The target was the Co-chaperone DjlA N-terminal domain-containing protein from Alphaproteobacteria.

Target sequence: MFAALKTKLTSGAKRMQGKTDMLEAVCAASALVAAADGRIEDSEIEAMAKAVSANEILNTAFSAREIEGSITRMIDRANGGRVGQMGLYREIEEVAADPDAELVLMAALDIAEADGTIDDKETAVLDKVATKLGLKLSSYT

Starting nanobody, numbered sequentially along the chain: QVQLQESGGGLVQAGGSLRLSCAVSGITVSTNDMYWYRQAPGKQRELVAIITKKGDPDYADSAKGRFTISRDNTKNTVYLQMDNLKPEDTAVYYCNAHRGTTKYWGQGTQVTVSS

The two are predicted to dock like this:
């Protein structure tokens, strides 16, 4: 993440305080990315929850308990097949009108990059997330 | 400590209706996502409906337009109203909730739809 983007993310993160819909959208996006290759296994959930809770964008605006609660619920929905995943995309789309909606995509990218190289399946999911937010993934990669 | 108990299943003719109930203790239905699943003989358990903690419902395509998930926060109970039932709806229906990474299931209630 370039320094200018990181500064934009930090100042935007303060505006997210109290916006639980934005927290849930980031967690929905992250769960969908993690499920890109298939079901998220029970052995992966705790590590994923810790990784999401360590994200600077999220932990500036929300407590670790709020973040962990949100991501664990979204993982369960991501593992709920088509109906669970379509509901997560709807959660993401519902925040597209927020002037800070790009922070959802940026946080999801930051979380995905912290786990290592983003593969083709994860990229396809992030592209769909960006589209639901009215954004182009290529503008952020 | 967390208990989910389904009721309201039974035998019904095609085109009929049933209302399933899930009585919940140990988890507050108004602050958690609540789920209905079903499992037909020889098939994998599938998600039928969700009511999010915000109260927003969502449905599998097979249920959309015929089933309605709802909750009563004062009774800490989740419902599944099933209308225009079809033989393919025959299954054991399960209520489900989560606390952190732990999943809780009810015992299930049998729904049998005769043609």
């Amino acid at each position: 993440m370039f320094a200018a983007l990181k500064t934009k993310l930090t100042s935007g993160a303060k505006r997210m305080q109290g916006k639980t819909d934005m927290l849930e959208a980031v967690c929905a996006a992250s769960a969908l990315v993690a499920a890109a290759d298939g079901r998220i296994e029970d052995s992966e959930i705790e590590a994923m929850a810790k990784a999401v809770s360590a994200n600077e964008i999220l932990n500036t605006a929300f407590s670790a308990r709020e973040i962990e609660g949100s991501i664990t619920r979204m993982i369960d929905r991501a593992n709920g097949g088509r109906v669970g995943q379509m509901g997560l995309y709807r959660e993401i789309e519902e925040v597209a009108a927020d002037p800070d909606a790009e922070l959802v995509l940026m946080a999801a990218l930051d979380i995905a990059e912290a786990d290592g190289t983003i593969d083709d399946k994860e990229t396809a999911v992030l592209d769909k997330v960006a589209t639901k937010l009215g954004l182009k993934l290529s503008s952020y990669t | 400590q967390v208990q989910l108990q389904e009721s309201g299943g039974g035998l019904v003719q095609a085109g009929g209706s049933l209302r399933l109930s899930c009585a919940v203790s140990g988890i507050t239905v108004s602050t958690n996502d609540m789920y209905w699943y079903r499992q037909a003989p020889g098939k994998q358990r599938e998600l039928v409906a969700i009511i999010t903690k915000k109260g927003d419902p969502d449905y599998a395509d097979s249920a959309k337009g015929r089933f309605t998930i709802s909750r009563d926060n004062t009774k800490n109970t989740v419902y599944l109203q099933m209308d225009n039932l079809k033989p393919e709806d025959t299954a054991v229906y399960y209520c489900n909730a989560h606390r952190g990474t732990t999943k809780y299931w009810g015992q299930g209630t049998q729904v049998t739809v005769s043609s």

All structures and outcomes here were computed predictions, and none was measured in the lab.

## Round 1: D58T

D58T, in the nanobody's CDR2, came out behind the starting design in the prediction. Neither version could be placed on the target with confidence, so there were no reliable contacts to explain the difference. The starting design remained the parent sequence.

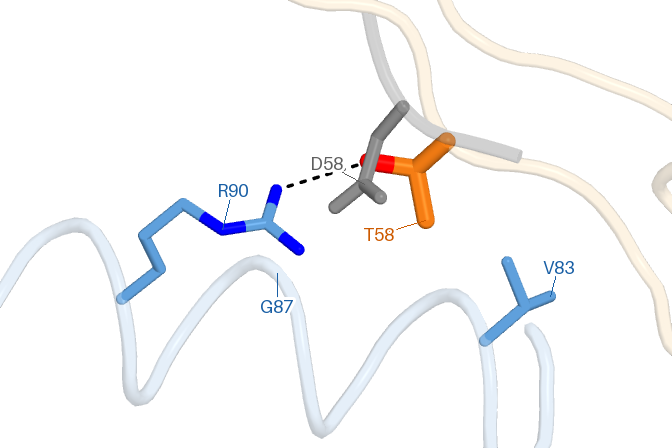
D58T is shown with target V83, G87 and R90, with the old side chain in gray, the new one in orange and the target's residues in blue. Throughout, dashed lines are the polar contacts of just the one model drawn; the text follows the consensus of the predictions, so the two can differ.

## Round 2: Y59M

With Y59M, one position further along CDR2, the design came out far ahead in the prediction and became the parent sequence. A binder with no settled placement now had one, although M59 only grazed target V83. So light a contact hardly explained the gain. Replacing a rigid aromatic ring with a flexible side chain may have let the surrounding surface fit the target.

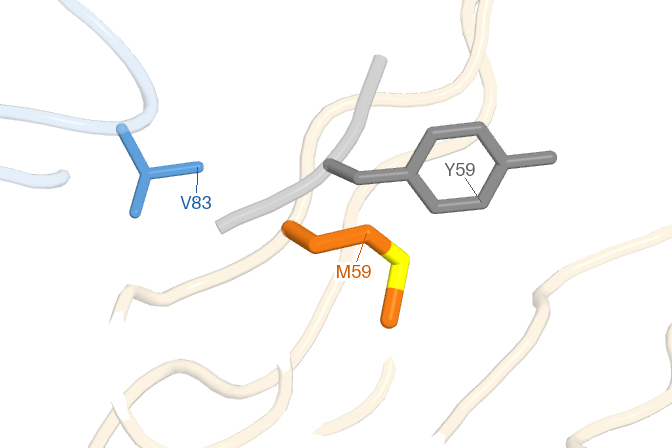
Y59M is shown with target V83.

## Round 3: T52G

The CDR2 change T52G fell behind in the prediction and was dropped. T52 had brushed target R77 and R90, whereas glycine made no consistent contact. Binder D58 gained a salt bridge to target R77, but binder K53 stopped packing against target R73, binder K54 lost its salt bridge to target E24, and binder T101 left target E46. These scattered effects suggested that threonine helped shape the loop.

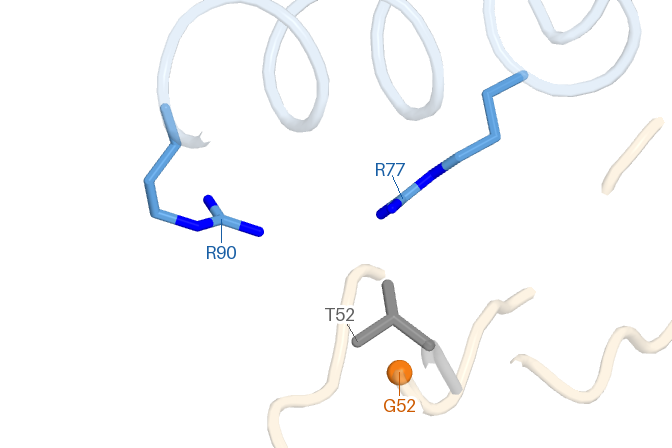
T52G is shown with target R77 and R90.

## Round 4: D33N

D33N, in CDR1, came out far behind the parent sequence in the prediction and was not kept. D33 had made only glancing contact with target R73 and R77, yet with asparagine the binder lost its reliable placement. Because the change preserved size while removing a negative charge, attraction to those two arginines probably mattered more than the light contact implied.

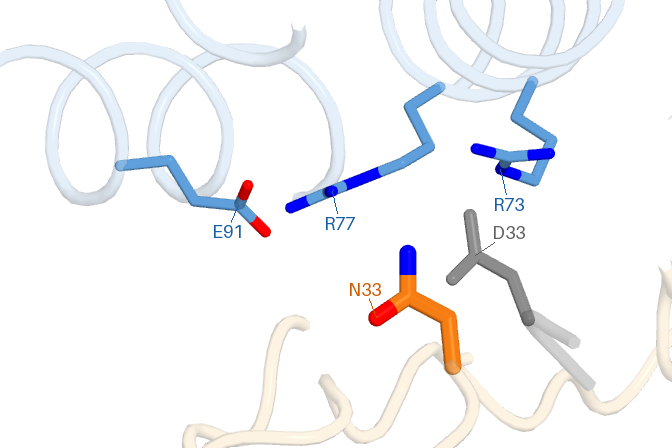
D33N is shown with target R73, R77 and E91.

## Round 5: G100T

In CDR3, G100T put the design far behind in the prediction, and glycine stayed. The backbone of G100 had formed a hydrogen bond to target T72, while the threonine variant could not be positioned with confidence. Where the backbone lay that close to a target helix, a branched side chain may have crowded the surface or disfavored the loop's turn.

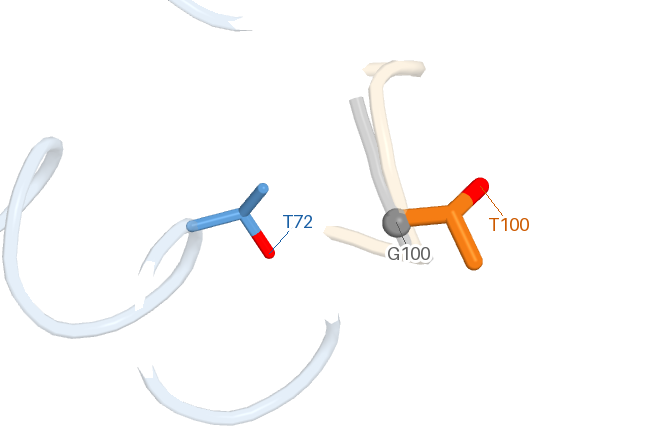
G100T is shown with target T72, with the variant laid onto the parent sequence's pose.

## Round 6: D58N

D58N, in CDR2, finished far behind in the prediction and was set aside. In the parent sequence, D58 had formed a salt bridge with target R90. With the neutral amide, no dependable binding arrangement emerged. The charge pair appeared to be an important anchor for the interface as it then stood.

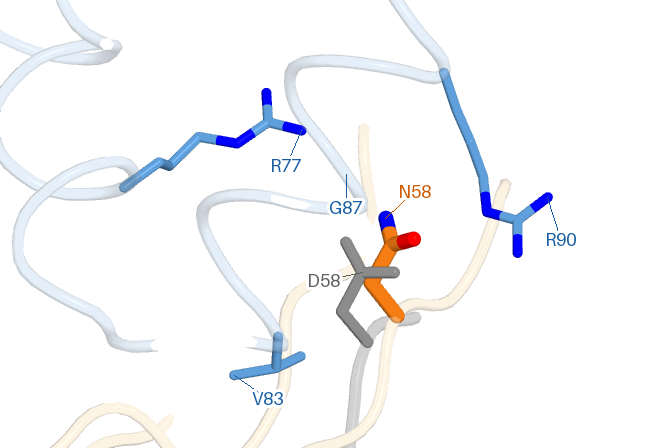
D58N is shown with target R77, V83, G87 and R90.

## Round 7: K53R

The CDR2 change K53R came out ahead in the prediction and joined Y59M in the parent sequence. Lysine had formed a salt bridge with target E24 and rested against target R73. Arginine kept that bridge, added another to target D21 and packed against E24 instead, though it remained near the like charge of R73. Binder T101 lost its packing on target E46. The broad guanidinium group probably suited this acidic patch because it could engage both carboxylates at once.

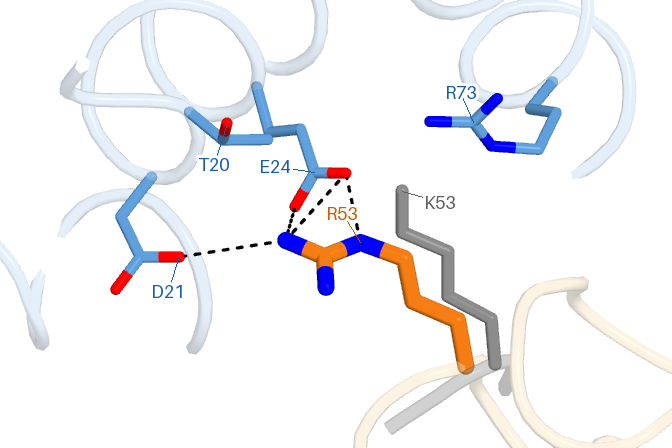
K53R is shown with target T20, D21, E24 and R73.

## Round 8: R53Y+M59Y+G100R

R53Y+M59Y+G100R, spanning CDR2 and CDR3, came out far behind in the prediction, and none of the changes was carried forward. The binder shifted on the target. Y53 gave up arginine's salt bridges to target D21 and E24, instead lying against target R73, M74 and R77 and hydrogen bonding to E91. Y59 lacked methionine's light touch on target V83. R100 traded glycine's hydrogen bond to target T72 for a salt bridge with target D42, packing on I45 and backbone hydrogen bonds to D76 and N79.

Binder D33, I50 and H98 gained packing, while binder Y35 and L47 lost theirs and binder K54 lost its bridge to target D21. The new contacts evidently did not make up for the old ones. Losing the acidic patch was a plausible cause, but no single change could be blamed.

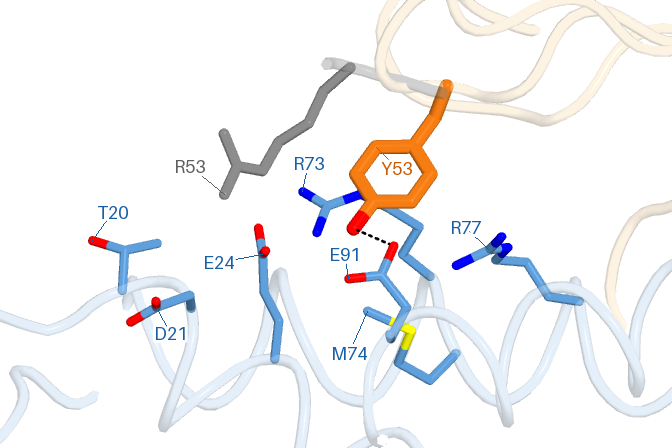
R53Y is shown with target T20, D21, E24, R73, M74, R77 and E91.

## Round 9: T52A

The prediction placed T52A, in CDR2, far behind the parent sequence, so threonine was retained. Alanine still grazed target R77 and E91 but no longer reached R90. Binder H98 gained packing on target R73, and binder K103 lost a salt bridge to target D42. These modest differences did not readily explain so large a drop. Alanine and glycine both lacked threonine's hydroxyl and branching, either of which may have supported the loop.

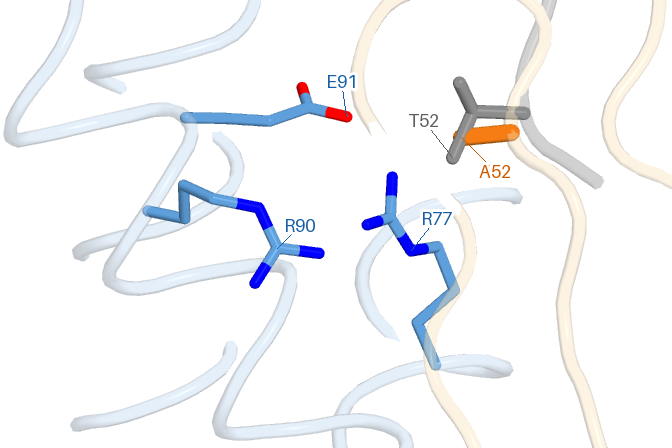
T52A is shown with target R77, R90 and E91.

## Round 10: G100S

G100S, in CDR3, came out behind in the prediction and was discarded. The backbone hydrogen bond to target T72 gave way to faint contacts with target G69 and T72, and binder D56 stopped packing against target R90. Even a small side chain carried a cost, consistent with the idea that glycine allowed a close approach or a particular backbone shape.

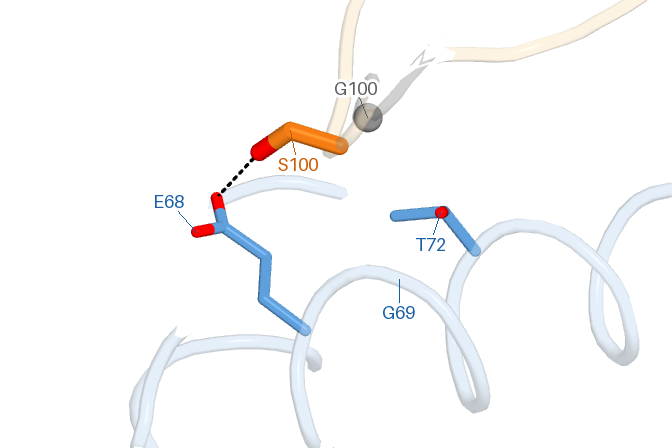
G100S is shown with target E68, G69 and T72.

## Round 11: R53S

R53S left the design far behind in the prediction, and the parent sequence kept its CDR2 arginine. R53 had bridged target D21 and E24, whereas the serine variant had no trustworthy placement. Together with the lysine and tyrosine variants, this suggested that the position needed both reach and positive charge.

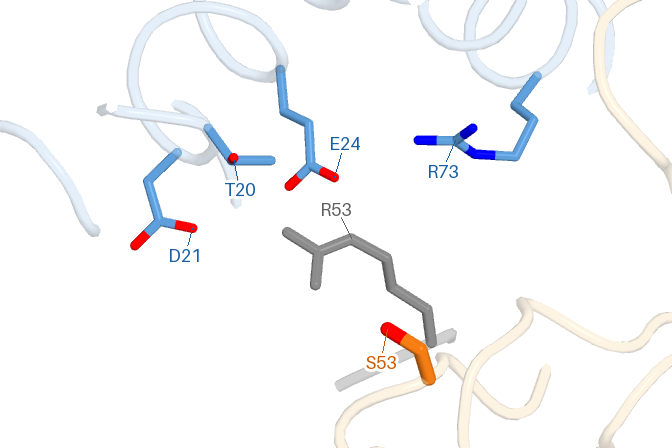
R53S is shown with target T20, D21, E24 and R73.

## Round 12: T52Q+K54Y+D56S

The CDR2 combination T52Q+K54Y+D56S came out far behind in the prediction and was rejected. In the parent sequence, T52 had lightly touched target R77, R90 and E91, and K54 had formed salt bridges with target D21, E91 and E94. Binder D56 had packed and paired with target R90, despite sitting near the like charge of target E94. The variant could not be placed reliably. Removing both charged side chains was a likely reason, though their effects could not be separated from that of changing the sensitive T52.

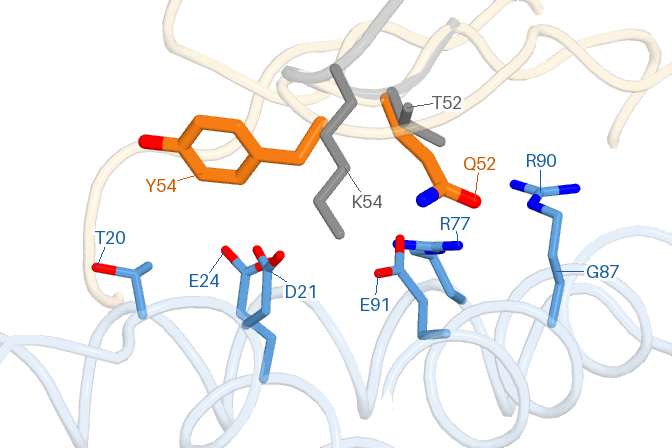
T52Q and K54Y are shown with target T20, D21, E24, R77, G87, R90 and E91, with the variant laid onto the parent sequence's pose.

## Round 13: Y35H+I50F+D58N

Y35H+I50F+D58N, spanning CDR1 and CDR2, came out ahead in the prediction, and all three changes entered the parent sequence. Y35 had packed against target R77, while H35 made no lasting contact. I50 had only skimmed target R77 and G84, but the larger F50 packed against target R77 and V83. N58 held target R90 by a hydrogen bond in place of the salt bridge.

Binder P57 gained a backbone hydrogen bond to target R90, and binder A60 and H98 gained packing on target V83 and R73, respectively. Binder R53 no longer sat close to target R73, and binder K103 lost both its salt bridge to target D42 and its unfavorable proximity to target R39.

D58N alone had fallen far behind in an earlier parent sequence, so its effect appeared to depend on its surroundings. The phenylalanine ring may have supplied enough packing to make the charge dispensable, but no variant isolated its contribution.

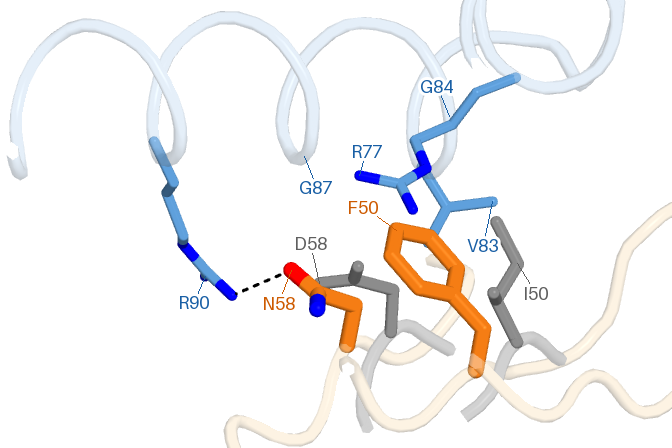
D58N and I50F are shown with target R77, V83, G84, G87 and R90.

## Round 14: H98F

With H98F in CDR3, the design moved ahead in the prediction and became the parent sequence. Phenylalanine packed against target T72, R73 and D76 as histidine had, but could not keep the hydrogen bond to D76. Binder Y37, in the framework, gained a hydrogen bond to that aspartate, while binder D33 lost a salt bridge to target R73. The nonpolar ring may have fitted the helix surface better, with Y37 replacing the lost polar partner.

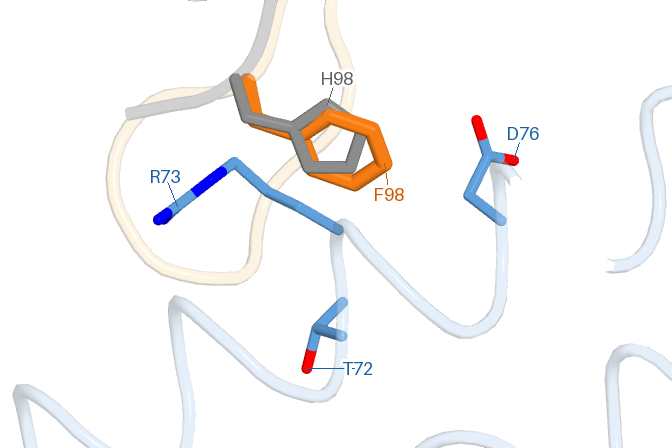
H98F is shown with target T72, R73 and D76.

## Round 15: P57K

P57K, in CDR2, came out about level with the parent sequence in the prediction and was not adopted. Both residues hydrogen bonded to target R90 through the backbone, which probably explained why the side chain mattered little. Binder D33 regained its bridge to target R73, and binder N58 recovered a hydrogen bond to target R90. Against that, binder K54 lost its bridge to target D21, and binder D56 came near the like charge of target E91.

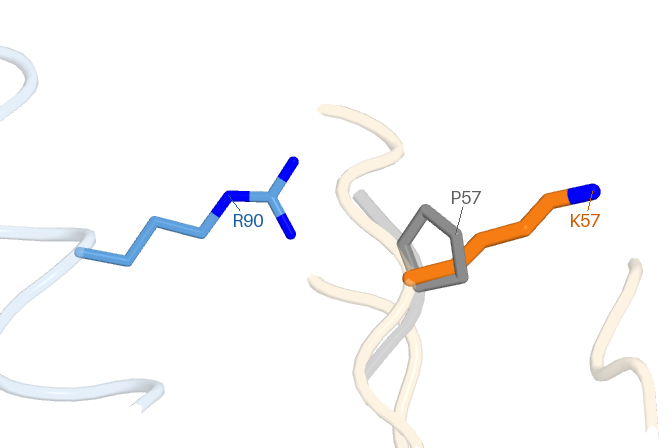
P57K is shown with target R90.

## The final design and what the target favored

The best design was the one from round 14, carrying Y35H+I50F+K53R+D58N+Y59M+H98F. It came out far ahead of the starting nanobody in the prediction, and its interface was modelled with confidence.

Final sequence: QVQLQESGGGLVQAGGSLRLSCAVSGITVSTNDMHWYRQAPGKQRELVAFITRKGDPNMADSAKGRFTISRDNTKNTVYLQMDNLKPEDTAVYYCNAFRGTTKYWGQGTQVTVSS

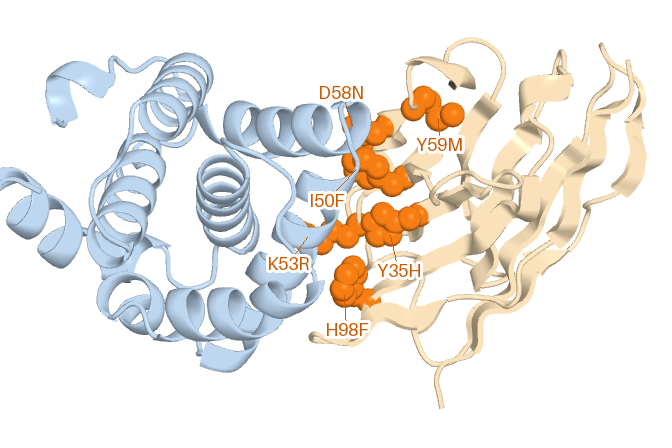
The whole final complex is shown with the target in pale blue, the binder in pale orange and the side chains that differ from the start as orange spheres.

The predictions favored a binder that matched the charged patches on the target's helices. Long, positive side chains suited the acidic region, with binder R53 reaching target D21 and E24, and binder K54 reaching target D21, E91 and E94. Binder K103 paired with target D76. Aspartates suited the target's arginines, with binder D33, D56 and D61 pairing with target R77, R90 and R82, respectively. Among these, only positions 33 and 53 were tested by single changes.

Between the charges, the predictions favored nonpolar packing. Binder L47, F50 and A60 covered the target patch formed by G80, V83 and G84, and F50 also lay against target R77. Binder F98 rested on target T72, R73 and D76, and binder T101 on target E68 and T72. Hydrogen bonds from binder Y37 to target D76 and from the backbone of binder position 57 to target R90 completed the interface, with either proline or lysine tolerated at 57.

The predictions also favored keeping binder T52, M59 and G100, which mattered more than their sparse contacts suggested. They disfavored trimming T52, adding a side chain at 100, neutralizing D33 or placing an uncharged residue at 53. Removing the charge at binder position 58 was disfavored on its own and came out ahead only alongside Y35H and I50F, in a parent sequence that already carried K53R.